A Nanobody Against the Mycobacterial Protein EspG

The surface covered by this nanobody lay across several strands of EspG, an ESX secretion-associated protein from Mycobacteriaceae, and extended onto a helix and neighbouring loops. It offered a mixture of nonpolar side chains, polar and charged groups, and exposed backbone.

Target sequence: MITDKVAPIRHDVEPWFMSGFAFRCVWEALGLDNLPSPLSYRHRGRTYMSEVEADRTTVLARLRASLNPNRVRILEALRYPAYLLQGFGQIESGEVYRLLGVIGTTGYCAVITQDPSEQLIFGEDIQIIGCVNIDFPQVVLEALPSYEPGTRPRKEELLEDETPASALRDAKITGSILLSGSPEFTMDYQLLNADHLTLINVADDGAYVVNEGTKAFQIIPATVPNLMQVFKKIEKRQSEALAEKLSAAQADREFDALP

Starting nanobody sequence: EVQLVESGGGVVQPGRSLRLSCAASGFTFSRYSMHWVRQAPGKGLEWIGNIGDDGNTEYNPSLKSLVTISRDDSTNTLYLQMNSLRAEDTAIYYCARGLGGKDNKRGYQYWGKGTLVTVSS

Backbone model:
């Protein structure tokens, strides 16, 4: 219902599409090494490294020719992240879902989804949507699979009393996506001290969010208001660290703004 | 901090057996059901089976005679024993922490990165 019909939140932002190989080329050109989880690729149809390097050169030339201010802001966000969100799971079709969300130190954001491939360990084409920080939760929501909200009442329990698995023992789950987010991560974009939540779909019912903390968990219907509330609670827990990173980065840019 | 790490994959000859392990950390392992799932080249995910917190197992009917799932709660380790391996068993094998009951072939929340098993002469 709600997620199936989410209207675009900005009319002036066009999705940026590229192959997984092209994204790898961009990543390398930004001076980064390992592709960030959960993104993955395979470059096919080449035998020699010289052919791969020629392809890389061609791809980068095309990408440079196609840059616009929005795409530059996306690349800056990818290179200088303040917050990472990683989504991975299996949707009702059986396909693997991959999402990477980035809030850049500039305050500009990128939400990346990758098409599934026949081979699970690889992804296909990449879609990137850029947005300002305030729009980030809504753009993430729009990138999630469209499910009807579940009809069961919300449930909250202490982990010492019950687990999400035991609470869901009578539910037939057709898909699940783990979303993990943190302002703390390694130089290879591996999350540290992440908050986690899981979007599940239940057969003959609908979608729920499983929000698991250190001592308790919630299972709530995945309505748009509930999803937004959960995202805002996670954001608030980390908001001081994130705000500090954004303010420091702004001050540095103002100091270095002259050519 | 839930982590699942598979090991034991590799190249194995047809007709042989192989045991995979999954080391779990960051949660109370004994209180969760655990699953094994695989993906062969060019195919969708295939649920192999699960083992509940009570030790009871369920298997994909097409694989039931070939596989055995066990767990060791004292070492937080999940196992998959595979016998009489065939070329079609070539796949990446994943362990996953379960959500819900025995019919939840896609009710898993956290997964490992997988371990590759290649069945080849």
């Amino acid at each position: 219902m709600i997620t199936d019909k989410v209207a675009p939140i900005r009319h002036d932002v066009e999705p940026w599409f590229m192959s997984g190989f092209a994204f790898r080329c961009v990543w390398e050109a930004l001076g980064l090494d390992n592709l960030p989880s959960p993104l993955s690729y395979r470059h096919r149809g080449r035998t020699y490294m010289s052919e791969v390097e020629a392809d890389r050169t061609t791809v980068l030339a095309r990408l440079r020719a196609s840059l616009n201010p929005n795409r530059v802001r996306i690349l800056e966000a990818l290179r200088y992240p303040a917050y990472l969100l990683q989504g991975f799971g299996q949707i009702e079709s059986g396909e693997v879902y991959r999402l990477l969300g980035v809030i850049g130190t500039t305050g500009y954001c990128a939400v990346i989804t990758q098409d599934p491939s026949e081979q699970l360990i690889f992804g296909e084409d990449i879609q990137i949507i850029g947005c300002v920080n305030i729009d980030f939760p809504q753009v993430v929501l729009e990138a999630l699979p469209s499910y009807e909200p579940g009809t069961r009442p919300r449930k909250e329990e202490l982990l010492e009393d019950e687990t999400p698995a035991s609470a869901l023992r009578d539910a037939k789950i057709t898909g699940s996506i783990l979303l993990s987010g943190s302002p703390e991560f390694t130089m290879d974009y591996q999350l540290l001290n992440a908050d986690h939540l899981t979007l599940i779909n239940v057969a003959d019912d609908g979608a729920y969010v499983v929000n698991e903390g250190t001592k308790a968990f919630q299972i709530i219907p995945a309505t748009v208001p509930n999803l937004m509330q959960v995202f805002k609670k996670i954001e608030k827990r980390q908001s001081e660290a994130l705000a500090e990173k954004l303010s420091a980065a702004q001050a540095d840019r103002e100091f270095d703004a002259l050519p | 901090e839930v982590q699942l790490v598979e090991s034991g994959g590799g190249v194995v000859q047809p007709g042989r057996s192989l045991r995979l392990s999954c080391a779990a950390s960051g949660f109370t392992f004994s209180r969760y059901s655990m699953h094994w799932v695989r993906q062969a080249p060019g195919k969708g995910l295939e649920w192999i089976g699960n083992i509940g917190d009570d030790g009871n197992t369920e298997y994909n009917p097409s694989l039931k005679s070939l596989v055995t799932i066990s767990r060791d709660d004292s070492t937080n380790t999940l196992y998959l024993q595979m016998n009489s391996l065939r070329a079609e068993d070539t796949a990446i094998y994943y362990c996953a922490r379960g959500l819900g009951g025995k019919d939840n072939k896609r009710g898993y929340q956290y997964w490992g990165k997988g371990t590759l098993v290649t069945v080849s002469s």

All structures and binding outcomes described here were predicted by computation, and none was measured. Residues are numbered sequentially along each chain, without an antibody numbering scheme.

In the starting model, the binder's third complementarity-determining region (CDR3) lay against the target's strands and reached Leu168 in its helix. CDR1 met target residues Leu159, Thr163 and Glu212, while the framework gathered around target Leu120 and Phe88. Each round made one or two replacements in the best design so far, called the incumbent, and was judged against it.

Round 1. In the presence of Thr28 to Pro in CDR1 and Asn56 to Ser in CDR2, predicted binding appeared enhanced. Neither position made steady contact with the target before or after, so the contacts did not explain the gain. Proline restricts the backbone and may have steadied CDR1, but the effects of the two replacements could not be separated. Both were carried forward.

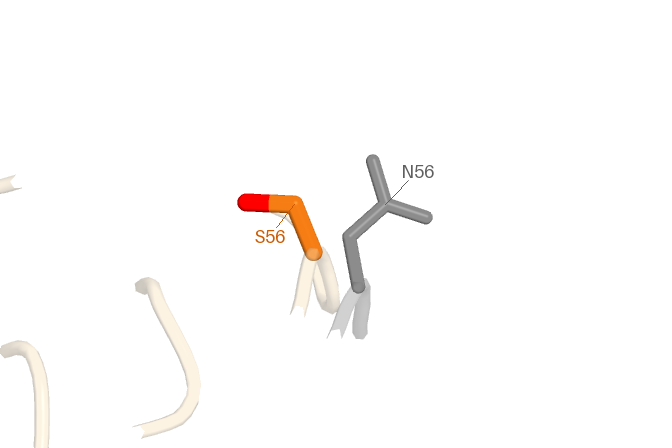
Asn56 to Ser, with the old side chain in gray and the new in orange; target residues, blue in the close-ups, are too distant to appear here. Dashes in these pictures mark polar contacts in a single prediction; the text follows the consensus of the predictions, so the two can differ.

Round 2. With Phe29 to Ile engineered into CDR1, the target was expected to find the binder a far tighter partner. Neither side chain touched the target steadily, but contacts shifted elsewhere. Binder Glu1 gained a hydrogen bond to the backbone of target Ala194, while binder Tyr32 and Leu99 settled against Ala165 and Pro164, respectively, in the target helix. Some hydrogen bonds from binder Arg106 and Tyr108 were lost. Position 29 usually faces into an antibody domain, so the smaller, branched isoleucine may have acted by reseating the loop. This variant became the incumbent.

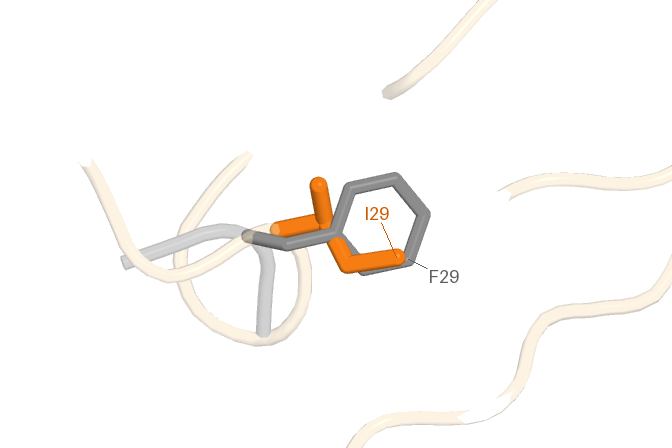
Phe29 to Ile, with no target residue near enough to be drawn.

Round 3. Arg106 to Gly and Gln109 to Leu, both in CDR3, were predicted to make a much worse binder. Arg106 had rested against target Gln90, Gly94 and Thr174 and hydrogen-bonded to the backbone of Glu92, and Gln109 had both touched and hydrogen-bonded to target Thr198. The variant could not be placed on the target with confidence. Glycine may have made the loop too flexible, and a leucine side chain cannot bond to a threonine hydroxyl, but either change could have been responsible. The incumbent was retained.

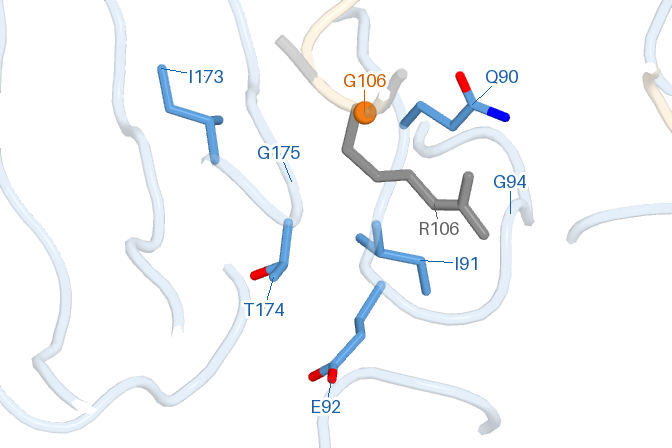
Arg106 to Gly, beside target residues including Gln90, Glu92, Gly94 and Thr174.

Round 4. With Tyr32 to Asp applied in CDR1, modelled binding was greatly reduced. The tyrosine had lain against target Thr163 and Ala165 and formed a hydrogen bond with Glu212. With aspartate, no reliable arrangement of the complex emerged. The replacement removed a broad ring and introduced a negative charge near the target's glutamate, so lost packing and repulsion were both plausible causes. Tyr32 was kept.

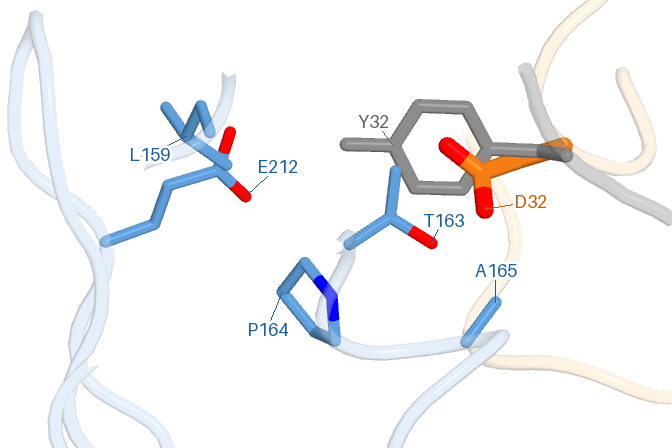
Tyr32 to Asp, with target Leu159, Thr163, Pro164, Ala165 and Glu212.

Round 5. Per the model, Asn104 to Gln together with Gly107 to Phe, both in CDR3, probably boosted affinity. Gln104 preserved the asparagine's hydrogen bonds to the backbone of target Ala171 and Ile173. Gly107 had only grazed the target, whereas the phenylalanine spread over its Gln90, Glu92, Ile173, Thr174 and Gly175. The backbones of binder Arg106 and Tyr108 gained hydrogen bonds to target Gln90 and Ser176, respectively, although Arg106 drew away from Gly94 and Thr174. A glycine in a strand, such as target Gly175, can leave room for an aromatic ring to lie flat. That suggested a source for the gain, though this round did not isolate it. Both replacements entered the incumbent.

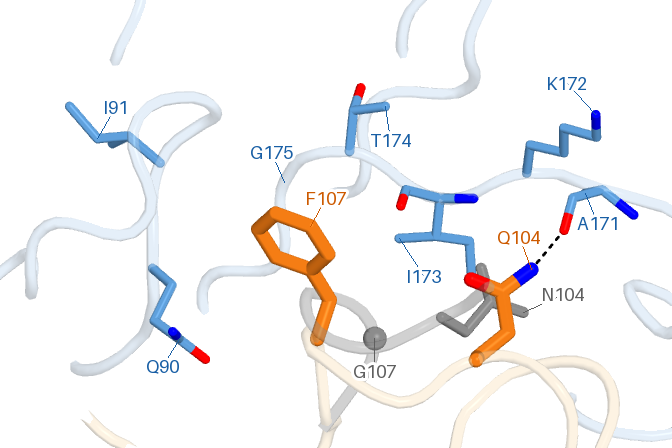
Gly107 to Phe and Asn104 to Gln, with target Gln90, Ile91 and the stretch from Ala171 to Gly175.

Round 6. In the presence of Arg106 to Gln in CDR3, computed binding appeared essentially unaffected. By this stage the arginine's only steady contact was a hydrogen bond from its backbone to target Gln90. Glutamine made no lasting contact, and binder Gln104 lost its bond to target Ala171. The positive charge at position 106 therefore seemed dispensable in this setting. With nothing gained, the incumbent stood.

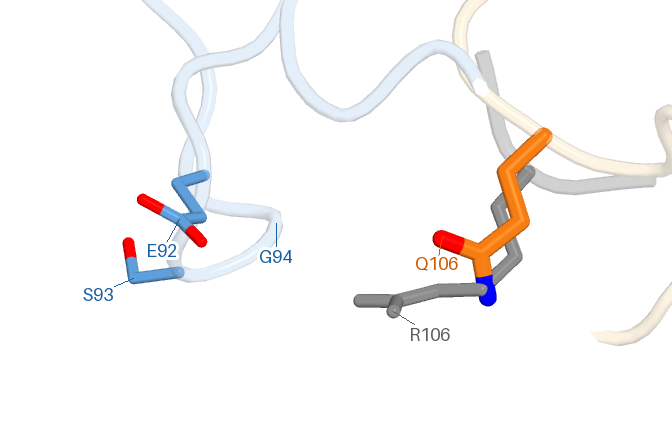
Arg106 to Gln, near target Glu92, Ser93 and Gly94.

Round 7. Once Gly100 to Val was built into CDR3, the target was predicted to find the binder a far looser partner. The glycine had just brushed target Ala165, Leu168 and Arg169, and the valine variant had no dependable placement. Light contact need not mean spare room: a branched side chain may have crowded the helix, or the loop may have needed a backbone conformation that glycine adopts most easily. Gly100 stayed.

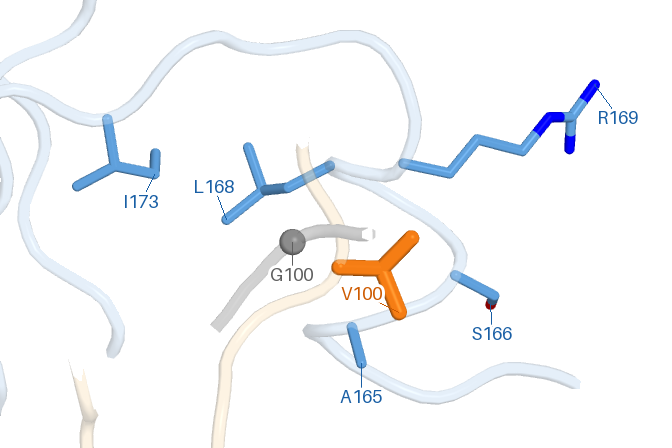
Gly100 to Val, facing target Ala165, Ser166, Leu168, Arg169 and Ile173.

Round 8. Phe107 to Ser in CDR3 gave what was, by prediction, a much worse binder. Of the target patch that the ring had covered, serine reached only Ile173. The hydrogen bonds from binder Glu1 to target Ala194 and from binder Arg106 to target Gln90 also disappeared, and new packing elsewhere, such as binder Tyr110 against target His196, did not compensate. This single replacement supported the inference that broad coverage by the ring mattered. The incumbent kept Phe107.

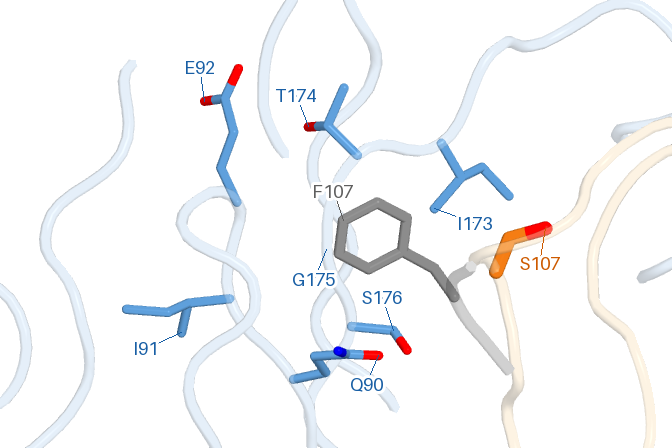
Phe107 to Ser, over target Gln90 to Glu92 and Ile173 to Ser176.

Round 9. With Arg97 to Lys applied at the base of CDR3, expected binding was sharply reduced. Arginine had formed a salt bridge with target Glu212, which lysine scarcely reached. Binder Gln104 and Arg106 also lost their hydrogen bonds to target Ala171 and Gln90. Since the charge was conserved, the likely difference was arginine's greater length and its flat guanidinium group, which pairs well with a carboxylate. The replacement was not kept.

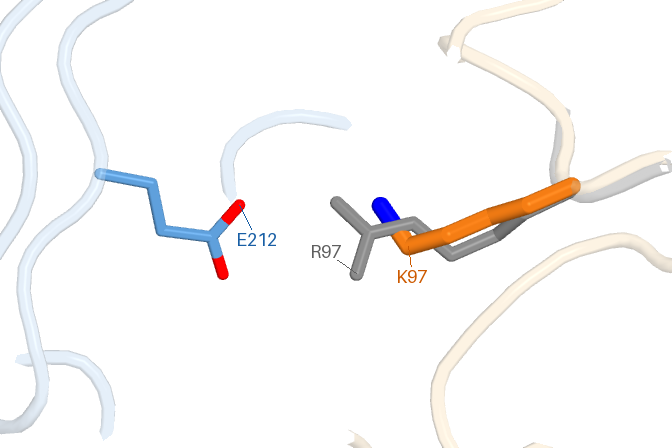
Arg97 to Lys, opposite target Glu212.

Round 10. According to the model, Phe107 to Gln with Tyr110 to Trp, both in CDR3, probably lowered affinity by a wide margin. Gln107 still lay along target Ile173 to Gly175 and added hydrogen bonds to Ser176, but gave up the ring's contact with Gln90 and Glu92. Trp110 kept the tyrosine's contact with target Leu178 and also reached His196. Meanwhile, Gln39 in the binder framework lost its hold on the target loop from Glu118 to Leu120. The new contacts apparently did not repay the lost ones, although the blame could not be assigned to either replacement. Neither was carried forward.

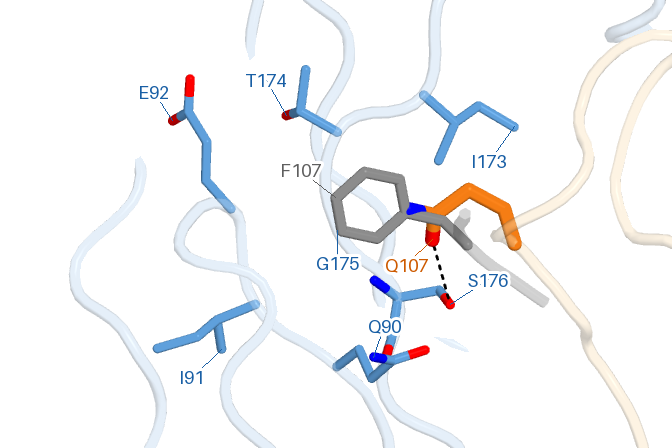
Phe107 to Gln, among target residues including Gln90, Glu92, Ile173 and Ser176.

Round 11. In the presence of Arg97 to Ser and Leu99 to Asn in CDR3, predicted binding appeared severely diminished. Arg97 had supplied the salt bridge to target Glu212, and Leu99 had nestled among target Leu168, Ile173 and Ile200. The variant yielded no trustworthy complex. Serine is short and uncharged, and asparagine is poorly suited to nonpolar surroundings, so each could have removed an anchor. The incumbent was unchanged.

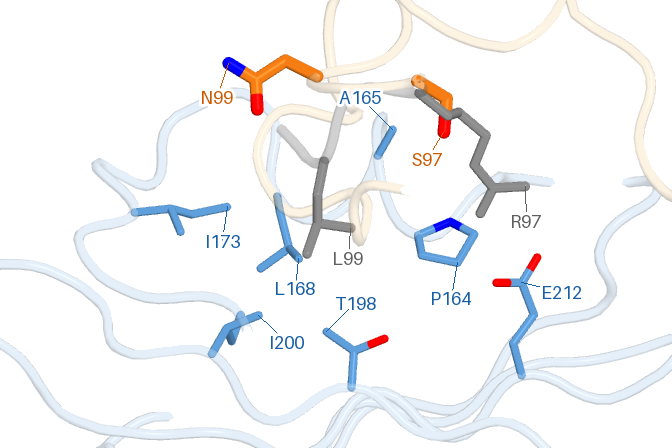
Leu99 to Asn and Arg97 to Ser, overlaid on the earlier design's pose, with target residues including Leu168, Ile173, Ile200 and Glu212.

Round 12. With Tyr32 to Ser in CDR1 and Leu99 to Met in CDR3 engineered in, the binder was expected to be a much looser partner. In the incumbent, Tyr32 covered target Thr163 and Ala165, though it no longer bonded to Glu212, and Leu99 occupied its nonpolar patch. The variant's position on the target was uncertain. Loss of the ring would fit the result of round 4, while the flexible but still nonpolar methionine was never assessed alone. Both replacements were set aside.

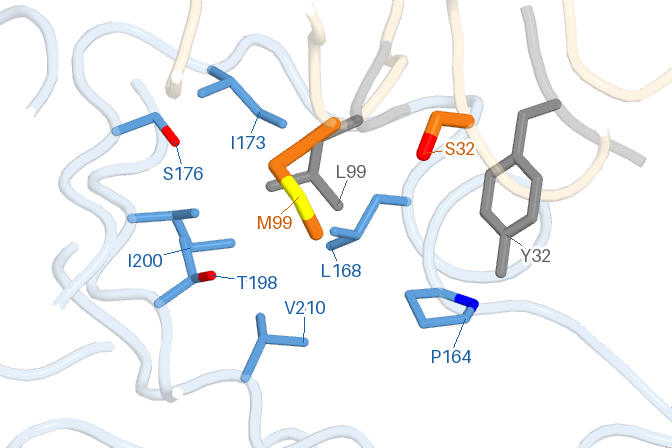
Leu99 to Met and Tyr32 to Ser, with target residues including Pro164, Leu168, Ile173 and Ile200.

Round 13. Gly100 to Asp and Tyr110 to Asn, both in CDR3, were computed to give a far poorer binder. Gly100 had sat close to the target helix and Tyr110 had leaned on target Leu178, but the new contacts could not be modelled reliably. Aspartate may have met the same difficulty as valine at position 100, and asparagine offered less nonpolar surface to Leu178. Their shares were unresolved, and the incumbent remained.

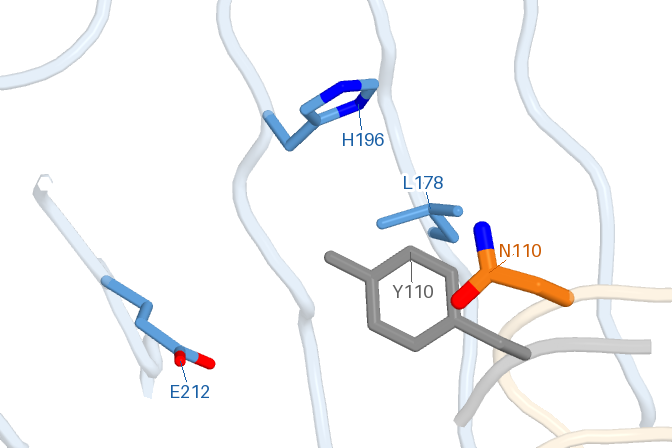
Tyr110 to Asn, beside target Leu178, His196 and Glu212.

Round 14. Per the model, Arg31 to Gln in CDR1 with Gly100 to His in CDR3 probably lowered affinity steeply. Arg31 had hydrogen-bonded to the backbone of target Leu159 and rested on Thr163, while Gly100 had skimmed the helix. No convincing complex was obtained. The result again fitted a need for glycine at position 100, although losing the arginine may have contributed. Neither replacement was adopted.

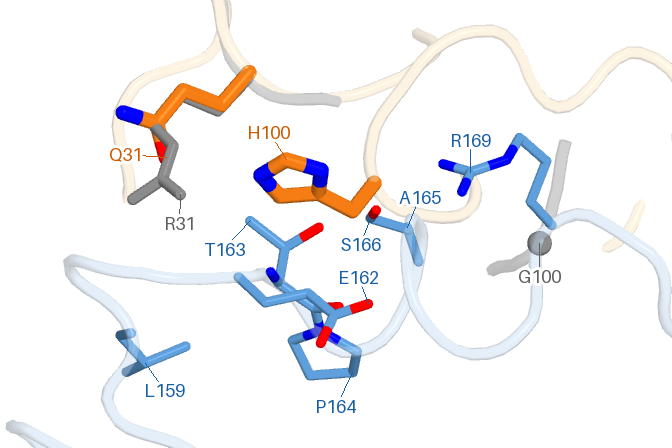
Gly100 to His and Arg31 to Gln, overlaid on the earlier design's pose, with target residues including Leu159, Thr163, Ala165 and Arg169.

The best design overall was the incumbent established in round 5, carrying Thr28 to Pro, Phe29 to Ile, Asn56 to Ser, Asn104 to Gln and Gly107 to Phe. It was predicted to bind far better than the starting nanobody, and its interface was modelled with confidence.

Final sequence: EVQLVESGGGVVQPGRSLRLSCAASGFPISRYSMHWVRQAPGKGLEWIGNIGDDGSTEYNPSLKSLVTISRDDSTNTLYLQMNSLRAEDTAIYYCARGLGGKDQKRFYQYWGKGTLVTVSS

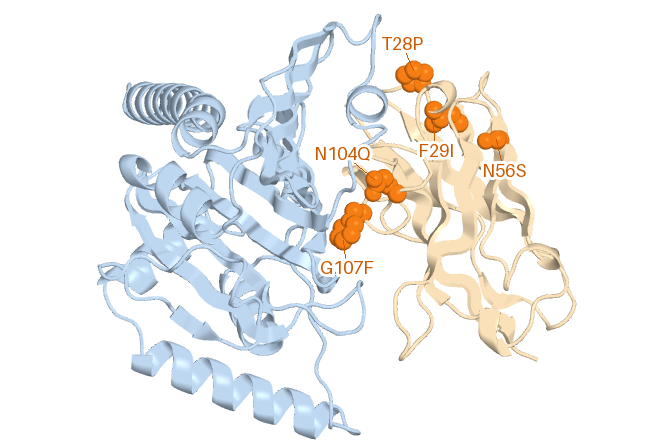
The whole final complex, with the target in pale blue, the binder in pale orange and the side chains that differ from the start as orange spheres.

Against this surface of EspG, the predictions favored a binder with arginine at 97 to pair with target Glu212, phenylalanine at 107 to cover the strands around target Gly175, tyrosine at 32 against target Thr163 and Ala165, and glycine at 100 beside the helix. Away from the interface, they preferred isoleucine to phenylalanine at 29. Single replacements supported each of these choices. Paired replacements gave less direct support for keeping nonpolar Leu99, aromatic Tyr110 and hydrogen-bonding Arg31 and Gln109 in the binder, while position 106 accepted glutamine as well as arginine. The changes to avoid, on these predictions, were exchanging the interface rings for small or polar side chains, adding a side chain at 100, and treating lysine as a substitute for Arg97.